A tyrosine set in a loop rich in acidic residues marks this site on riboflavin kinase from leotiomyceta, the enzyme that phosphorylates vitamin B2. Every structure and effect on binding here is a computed estimate, plausible but unmeasured.

Target sequence: MPPAIKEPRATIIGPASGPEAPYPLRLRGAVEKGFGRGSKQRPSPPSPSFPSLPSPESNHPPNPPKLGIPTANLPVTSAPWISTADSGVYFGWASLRLSSSHPSHPANDKDADEDAAELVPEERRKEGWRVFPMVMSIGYNPFYGNTLRSAEVHIMHSFPADFYGSQMALSILGYIRPEYDYVDKESLVKDIREDMAVAERSLEREAWRERRADGWLWGEEE

Starting minibinder, 63 residues: MKIKVYNVILKYAGIQVYTEDQIFFVSKSDVEFLSDDIVEFDLEDKNGDITHVIFDLKKGEQL

Structure prediction before any mutation:
């Protein structure tokens, strides 16, 4: 089935005054490697999968995704709203609590944003919390007969190392488009690149950028 | 033993892989494109046996 890009796509999402109900939608969990194989009896997010561990025939070292657009999988059971959310592509802010040894940890990366110093307590930044723009898809896991949701997050940052096991917090601020079926790589990648551009344009507006101050992104409870 | 694949659909988060017995989902991080039309991935059955798949998206057939 060919990609169904209906023209024109919105180039920016939502009003300049900021996100509207029901946003923000919030999700949190430890970053997991996605399905290394099609799951049959085990959900993809469970801790028993060690896809980064080498094996004689099926080893998969930690590496960037093969599509050139890195993604992170989050456990779908951590958010009650997700069961009724529309399938499709969303955007917003993502925060990672990076280990002190990770090259992208704020103490290790001279390019870590200085804007966060005004938005985030110093102790949280020292713990490794760092905020990024993101796009994500919400869909269904076919292993559970399409009744269990799945979430795949692309953090819009170039990471020099993987971050599996890091805590991730999401503040989801808008919906870009429904999910489409693709029959070739070029069409899929083109749409994902446009999604990232839409997210970037949308998030750079003042009322959207200020949502980086959401305490949820820095480990606070709601 | 070997899992026969007769269709693959690309999604944002990965691929849906259609076989005789079930539909598998493989995350995009575990899919490799050998070309714009050729995709490579592994499927694990209930016994833990691995089937390595190369699939031609244009022809709609497993290679």
């Amino acid at each position: 089935m060919p990609p169904a890009i209906k023209e024109p796509r919105a180039t920016i999402i939502g009003p300049a005054s900021g996100p509207e109900a029901p946003y923000p939608l919030r999700l949190r969990g430890a970053v997991e490697k996605g399905f290394g194989r099609g799951s049959k009896q085990r959900p993809s997010p469970p801790s028993p999968s060690f896809p980064s561990l080498p094996s004689p025939e099926s080893n998969h070292p930690p590496n960037p995704p093969k599509l050139g657009i890195p993604t992170a999988n989050l456990p779908v059971t951590s958010a009650p709203w997700i069961s009724t959310a529309d399938s499709g592509v969303y955007f917003g802010w993502a925060s990672l609590r990076l280990s002190s040894s990770h090259p992208s940890h704020p103490a290790n990366d001279k390019d870590a944003d200085e804007d966060a110093a005004e938005l985030v307590p110093e102790e949280r930044r020292k713990e490794g919390w760092r905020v990024f723009p993101m796009v994500m898809s919400i869909g269904y896991n076919p292993f559970y007969g399409n009744t269990l949701r799945s979430a795949e997050v692309h953090i819009m940052h170039s990471f020099p190392a993987d971050f599996y096991g890091s805590q991730m917090a999401l503040s989801i601020l808008g919906y870009i488009r429904p999910e489409y079926d693709y029959v070739d790589k070029e069409s899929l990648v083109k749409d994902i690149r446009e999604d990232m551009a839409v997210a970037e344009r949308s998030l750079e507006r003042e009322a959207w950028r200020e949502r980086r101050a959401d305490g949820w992104l820095w480990g606070e409870e709601e | 033993m070997k899992i026969k694949v007769y269709n693959v659909i690309l999604k944002y988060a990965g691929i849906q892989v259609y076989t005789e017995d079930q539909i598998f989902f493989v995350s995009k991080s575990d899919v490799e494109f050998l070309s714009d039309d050729i995709v490579e991935f592994d499927l694990e059955d209930k016994n833990g046996d691995i089937t390595h798949v190369i699939f031609d998206l244009k022809k709609g057939e497993q290679l």

Replacements are always in the binder, and each step is compared with the current lead, the best design so far.

## Step 1: Three aspartates

The starting design has no reliable pose, so its contacts are unknown. What follows from changing loop aspartate 36 to phenylalanine and, in strand 5, aspartate 42 to isoleucine and aspartate 45 to glutamate?

The trio is predicted to weaken binding and is dropped. The binder still cannot be placed, so no contacts explain why.

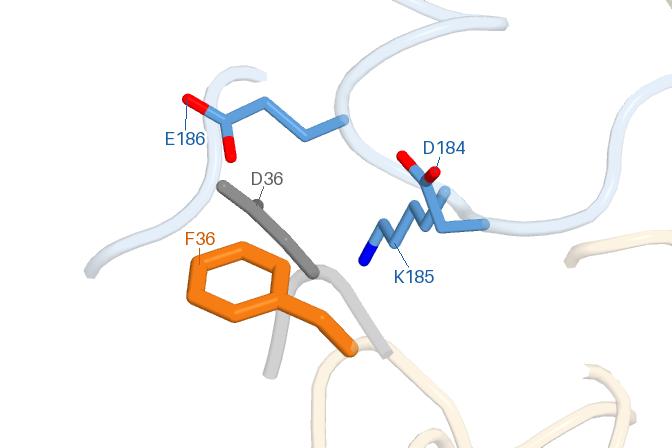
Aspartate 36 (old side chain, gray) to phenylalanine (new, orange), with target Asp184, Lys185 and Glu186 (blue). Here and below, any dashes link polar atoms that lie close in one sampled model; some don't hold up in repeat predictions, and the text doesn't count them.

## Step 2: Position 28

What about changing lysine 28 to leucine, at a loop position with no known partners?

The predicted gain is large, making this the current lead. The binder now has a defined pose, with Leu28 against target Leu67 and Leu188. These greasy side chains probably welcome a hydrocarbon more than a charge.

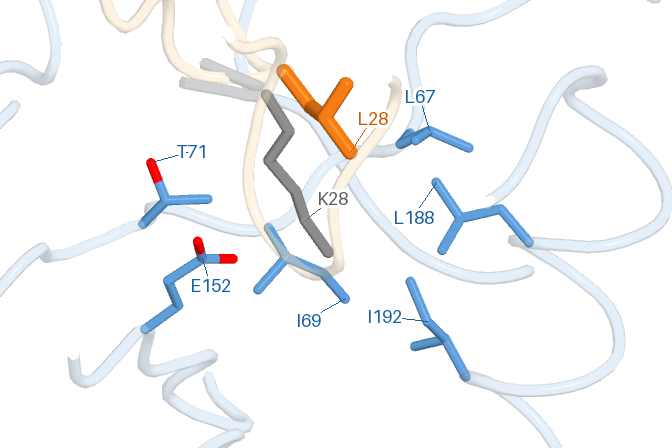
Lysine 28 to leucine, with target Leu67, Ile69, Leu188 and Ile192.

## Step 3: Position 23

Binder Ile23, in strand 3, rests on target Phe143. How does isoleucine 23 to tryptophan fare?

The modelled interaction gets weaker, so isoleucine stays. Tryptophan still meets Phe143 and hydrogen-bonds to target Asn141, while binder Val26 reaches target Gly36. The pose moves, suggesting that accommodating the big ring costs more than these contacts repay.

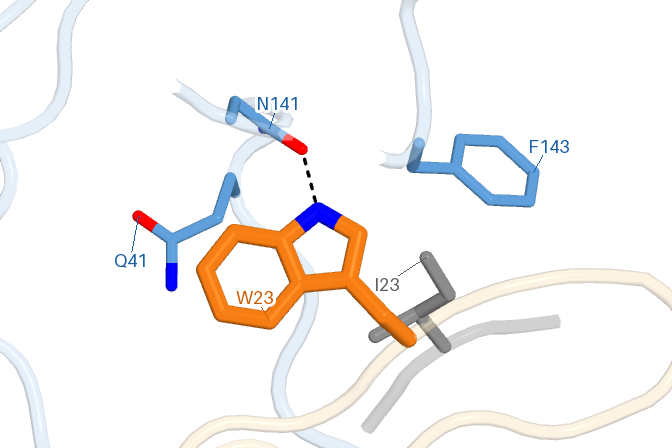
Isoleucine 23 to tryptophan, with target Asn141 and Phe143.

## Step 4: Positions 27, 32 and 36

Binder Ser27 (strand 3) hydrogen-bonds to target Thr71, and binder Glu32 (strand 4) grazes target Lys66. Binder Asp36 holds the backbone of target Lys185 and Glu186, near the negative charges of target Asp184 and Glu186. What comes of serine 27 to arginine, glutamate 32 to aspartate and aspartate 36 to asparagine?

Together they are expected to help, and all are kept. In a shifted pose, Arg27 forms a salt bridge with target Glu32 and meets target Asn73, while binder Asp32 still only grazes Lys66. Asn36 retains the backbone bonds and hydrogen-bonds to Asp184. Binder Ile23 trades target Phe143 for Pro142. Both the new charge pair and reduced repulsion could contribute.

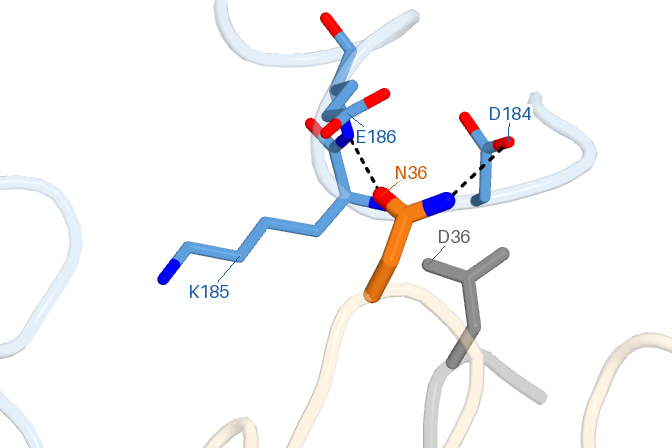
Aspartate 36 to asparagine, with target Asp184, Lys185 and Glu186.

## Step 5: Positions 16, 22 and 43

In the binder, Gln16 (strand 2) lies against target Pro142, loop Gln22 has no regular partner, and Leu43 (strand 5) brushes target Arg37. What do glutamine 16 to valine, glutamine 22 to glycine and leucine 43 to isoleucine do?

Predicted binding is about the same, and the current lead stands. Val16 keeps Pro142, Ile43 meets target Gly38, and binder Asp21 pairs with target Lys40. The added contacts bring no evident benefit.

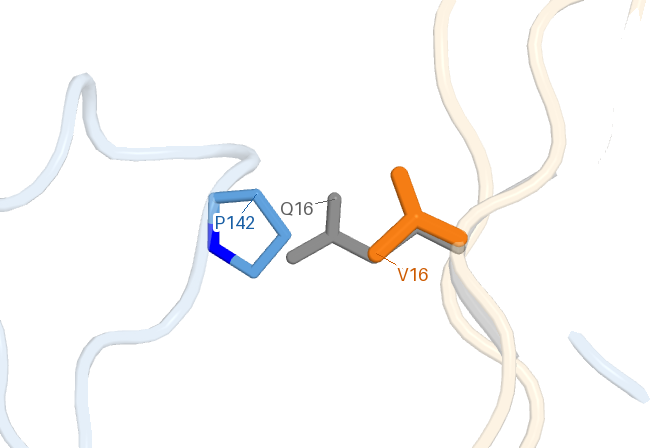
Glutamine 16 to valine, with target Pro142.

## Step 6: Positions 22 and 24

Neither Gln22 nor Phe24, in binder strand 3, consistently touches the target. What happens with glutamine 22 to glycine plus phenylalanine 24 to tyrosine?

The modelled interaction hardly changes, and neither is kept. Tyr24 settles against target Ser39 and Lys40, which also gain bonds to binder Phe25 and Asp21, respectively. Binder Ile23 loses target Pro142, perhaps offsetting this.

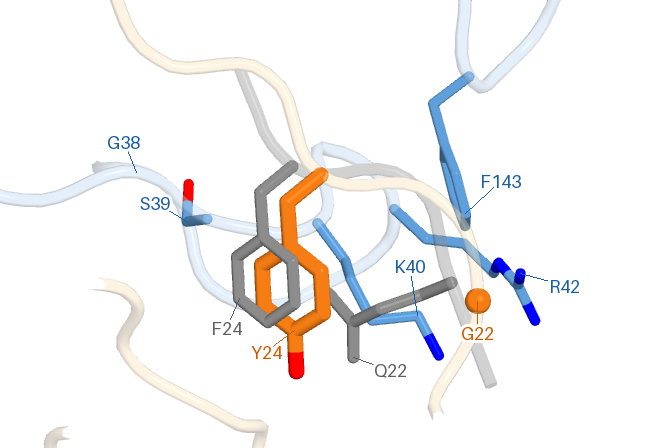
Phenylalanine 24 to tyrosine and glutamine 22 to glycine, with target Ser39 and Lys40.

## Step 7: Position 32

Binder Asp32 just reaches target Lys66. What is the effect of aspartate 32 to asparagine?

The predicted effect is neutral, so aspartate remains. The pose moves, with Asn32 meeting target Pro65 and binder Phe25 leaving target Pro142. The charge here seems dispensable in this design.

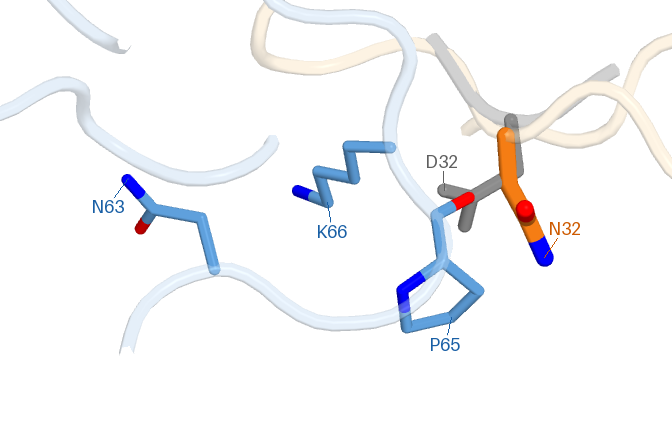
Aspartate 32 to asparagine, with target Asn63, Pro65 and Lys66.

## Step 8: Position 29

Binder loop residue Ser29 hydrogen-bonds through its backbone to target Lys66. How does serine 29 to glutamate turn out?

Binding is expected to stay level, and serine is retained. Glutamate preserves that bond, which needs no particular side chain, and adds one to target Tyr164. Binder Asn36 loses its bond to target Asp184, possibly an even trade.

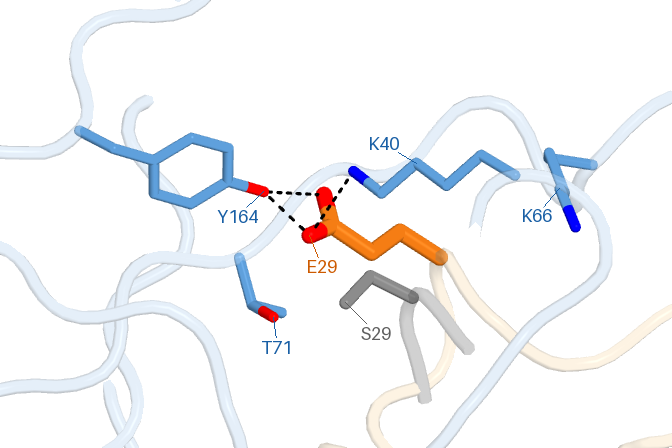
Serine 29 to glutamate, with target Lys66 and Tyr164.

## Step 9: Positions 16 and 23

Binder Gln16 and Ile23 both lean on target Pro142. What results from glutamine 16 to glutamate with isoleucine 23 to valine?

There is no clear predicted gain or loss, so the current lead is unchanged. In an adjusted pose, Val23 holds the proline while Glu16 only skims it. This patch appears tolerant of modest replacements.

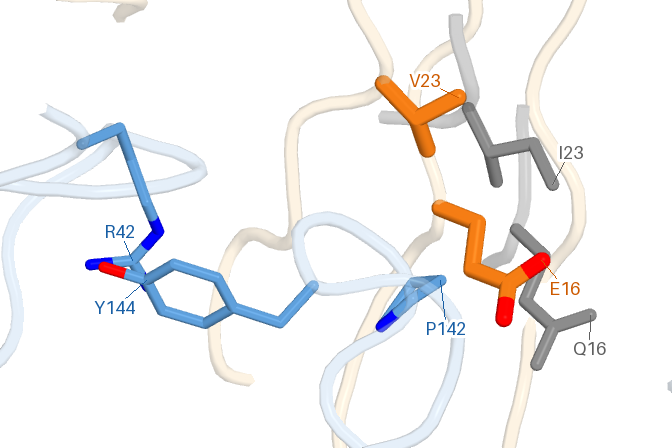
Isoleucine 23 to valine and glutamine 16 to glutamate, with target Arg42, Pro142 and Tyr144.

## Step 10: Two loop aspartates

Binder Asp30 hydrogen-bonds to the backbone of target Phe35, and binder Asp37 sits near the like charge of target Asp184. What about aspartate 30 to glutamine and aspartate 37 to alanine?

The pair is predicted to strengthen binding and is carried forward. Both new residues touch the target only lightly. Binder Arg27 gains a salt bridge with target Glu152 and a hydrogen bond to target Asn73, although binder Leu28 loses target Leu188. Less repulsion near Asp184 is a plausible cause, but neither replacement is tested alone.

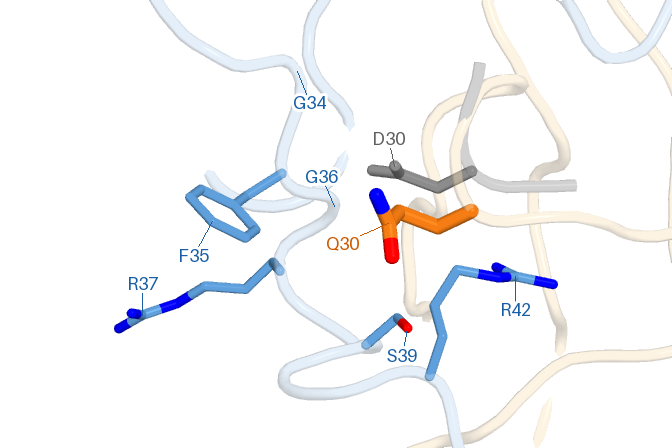
Aspartate 30 to glutamine, with target Gly34, Phe35 and Gly36.

## Step 11: Position 10

Binder Leu10, in strand 1, pairs backbones with target Tyr182 and nestles among that tyrosine and target Asp184 and Leu188. What does leucine 10 to arginine do?

The predicted loss is large, and leucine stays. No dependable pose remains. Despite the acids nearby, this spot probably needs compact nonpolar packing that a long, charged side chain disrupts.

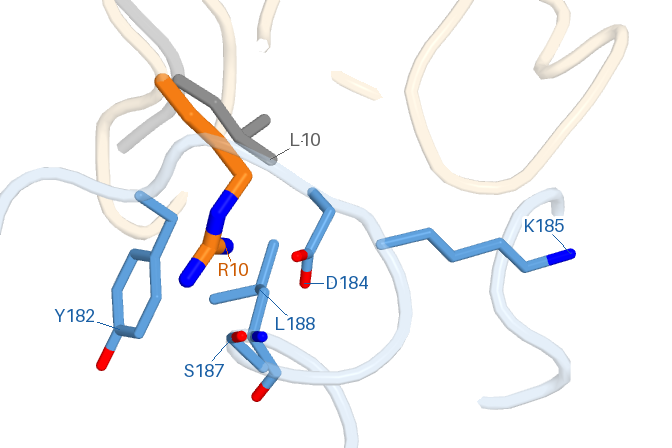
Leucine 10 to arginine, overlaid on the earlier pose, with target Tyr182, Asp184 and Leu188.

## Step 12: Position 36

Binder Asn36 fits against target Asp184 and Glu186 and bonds to the backbone of target Lys185 and Glu186. What follows from asparagine 36 to tyrosine?

The modelled interaction gets much weaker, so asparagine is retained. Of those contacts, only the bond between the two backbones at Lys185 survives, and binder Arg27 loses its bond to target Asn73. A short polar side chain can apparently reach backbone groups that a ring cannot.

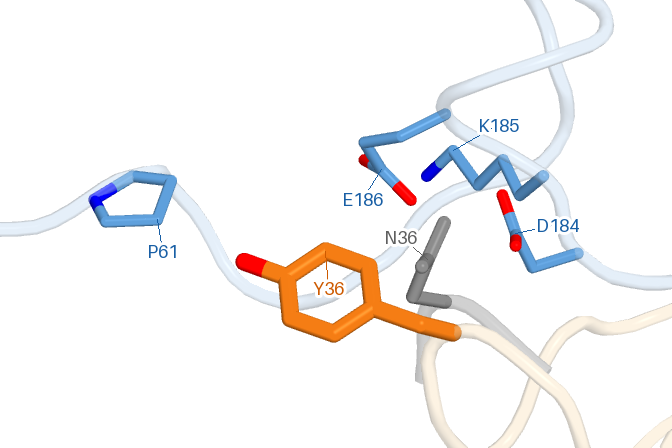
Asparagine 36 to tyrosine, with target Asp184, Lys185 and Glu186.

## Step 13: Positions 12, 31 and 42

In the binder's loops, Tyr12 presses on target Val89, Ser137 and Ile192, and Val31 brushes target Lys66. Binder Asp42 skims target Gly38 and Ser39. How do tyrosine 12 to phenylalanine, valine 31 to glutamate and aspartate 42 to glutamine fare?

They are expected to hurt greatly and are discarded. Phe12 adds target Val135, Met136 and His154, while the other two remain peripheral. However, the pose moves, separating binder Leu28 from target Leu67 and breaking a salt bridge between binder Asp32 and target Lys66. Those losses may outweigh the new packing, though no single replacement can be blamed.

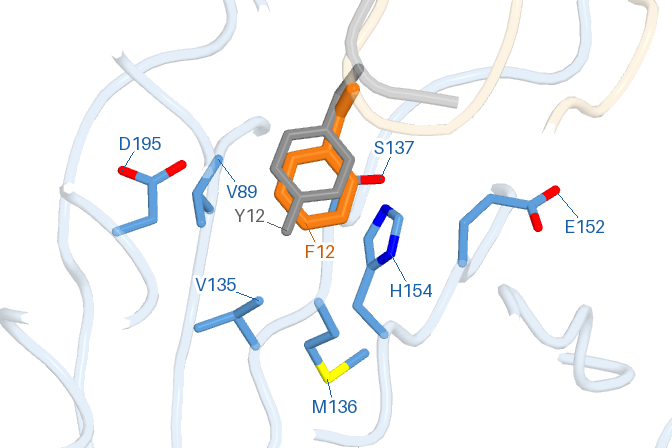
Tyrosine 12 to phenylalanine, with target Val89, Val135, Met136, Ser137 and His154.

## Step 14: Position 28 again

Binder Leu28 now rests only on target Leu67. What comes of leucine 28 to phenylalanine?

The predicted effect is positive, and this becomes the current lead. The ring spans target Leu67 and Leu188, probably filling the nonpolar patch better. As the pose adjusts, binder Tyr12 gains target Thr71 and Met136, while binder Arg27 leaves target Asn73.

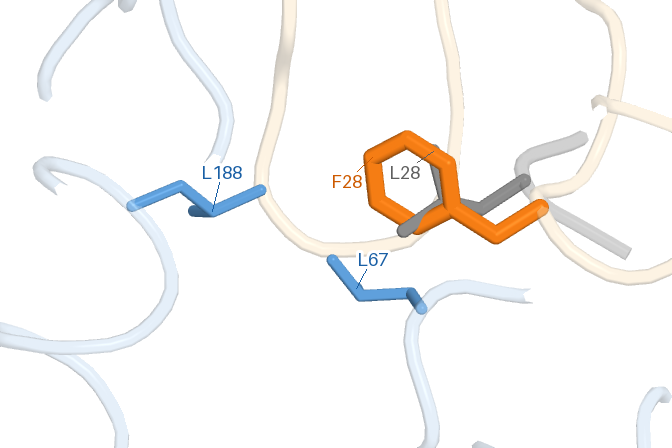
Leucine 28 to phenylalanine, with target Leu67 and Leu188.

## Step 15: Positions 27 and 31

Binder Arg27 lies along target Gly34 and Phe35, hydrogen-bonds to target Thr71 and pairs with target Glu152. Binder Val31's backbone bonds to target Lys66. What happens with arginine 27 to valine and valine 31 to glutamine?

The pair is predicted to weaken binding sharply and is dropped. The binder can no longer be placed reliably. Valine lacks arginine's reach and charge, a likely cause, although Gln31 may contribute.

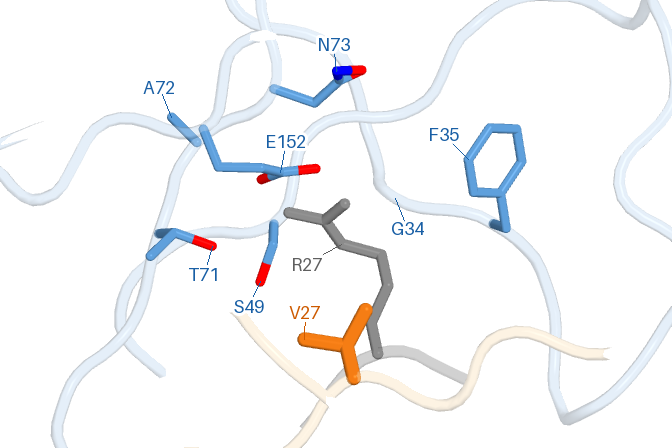
Arginine 27 to valine, overlaid on the earlier pose, with target Gly34, Phe35, Thr71 and Glu152.

## What the target favors

The best design comes from step 14 and is predicted to bind far more strongly than the start. It carries Arg27, Phe28, Gln30, Asp32, Asn36 and Ala37.

Final sequence: MKIKVYNVILKYAGIQVYTEDQIFFVRFSQVDFLSNAIVEFDLEDKNGDITHVIFDLKKGEQL

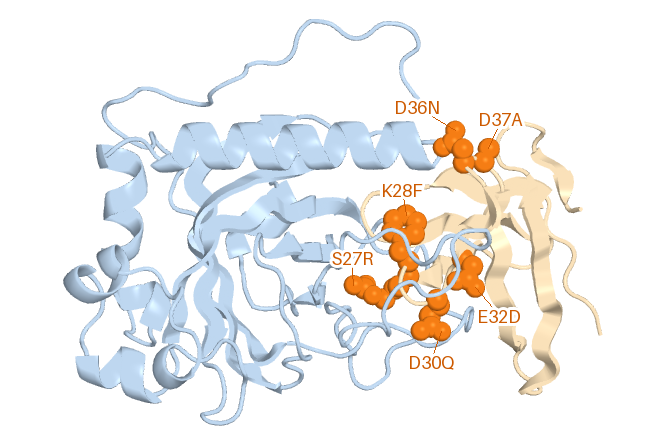
The final complex, with the target pale blue, the binder pale orange and side chains that differ from the start as orange spheres.

The predictions favor nonpolar side chains at two binder positions: leucine at 10, beside target Tyr182, and leucine or preferably phenylalanine at 28, against target Leu67 and Leu188. At 36 they favor a short polar residue such as asparagine, bonding to the backbone of target Lys185 and Glu186.

Less certainly, because these positions change only in groups, they favor arginine at 27 facing target Glu152, tyrosine at 12 against target Val89 and Ile192, and uncharged residues at 30 and 37. Extra contacts around target Lys40 bring little predicted benefit.

The predictions argue against positive charge at binder positions 10 and 28, bulky rings at 23 and 36, and probably acids at 36 and 37, beside the target's acidic loop.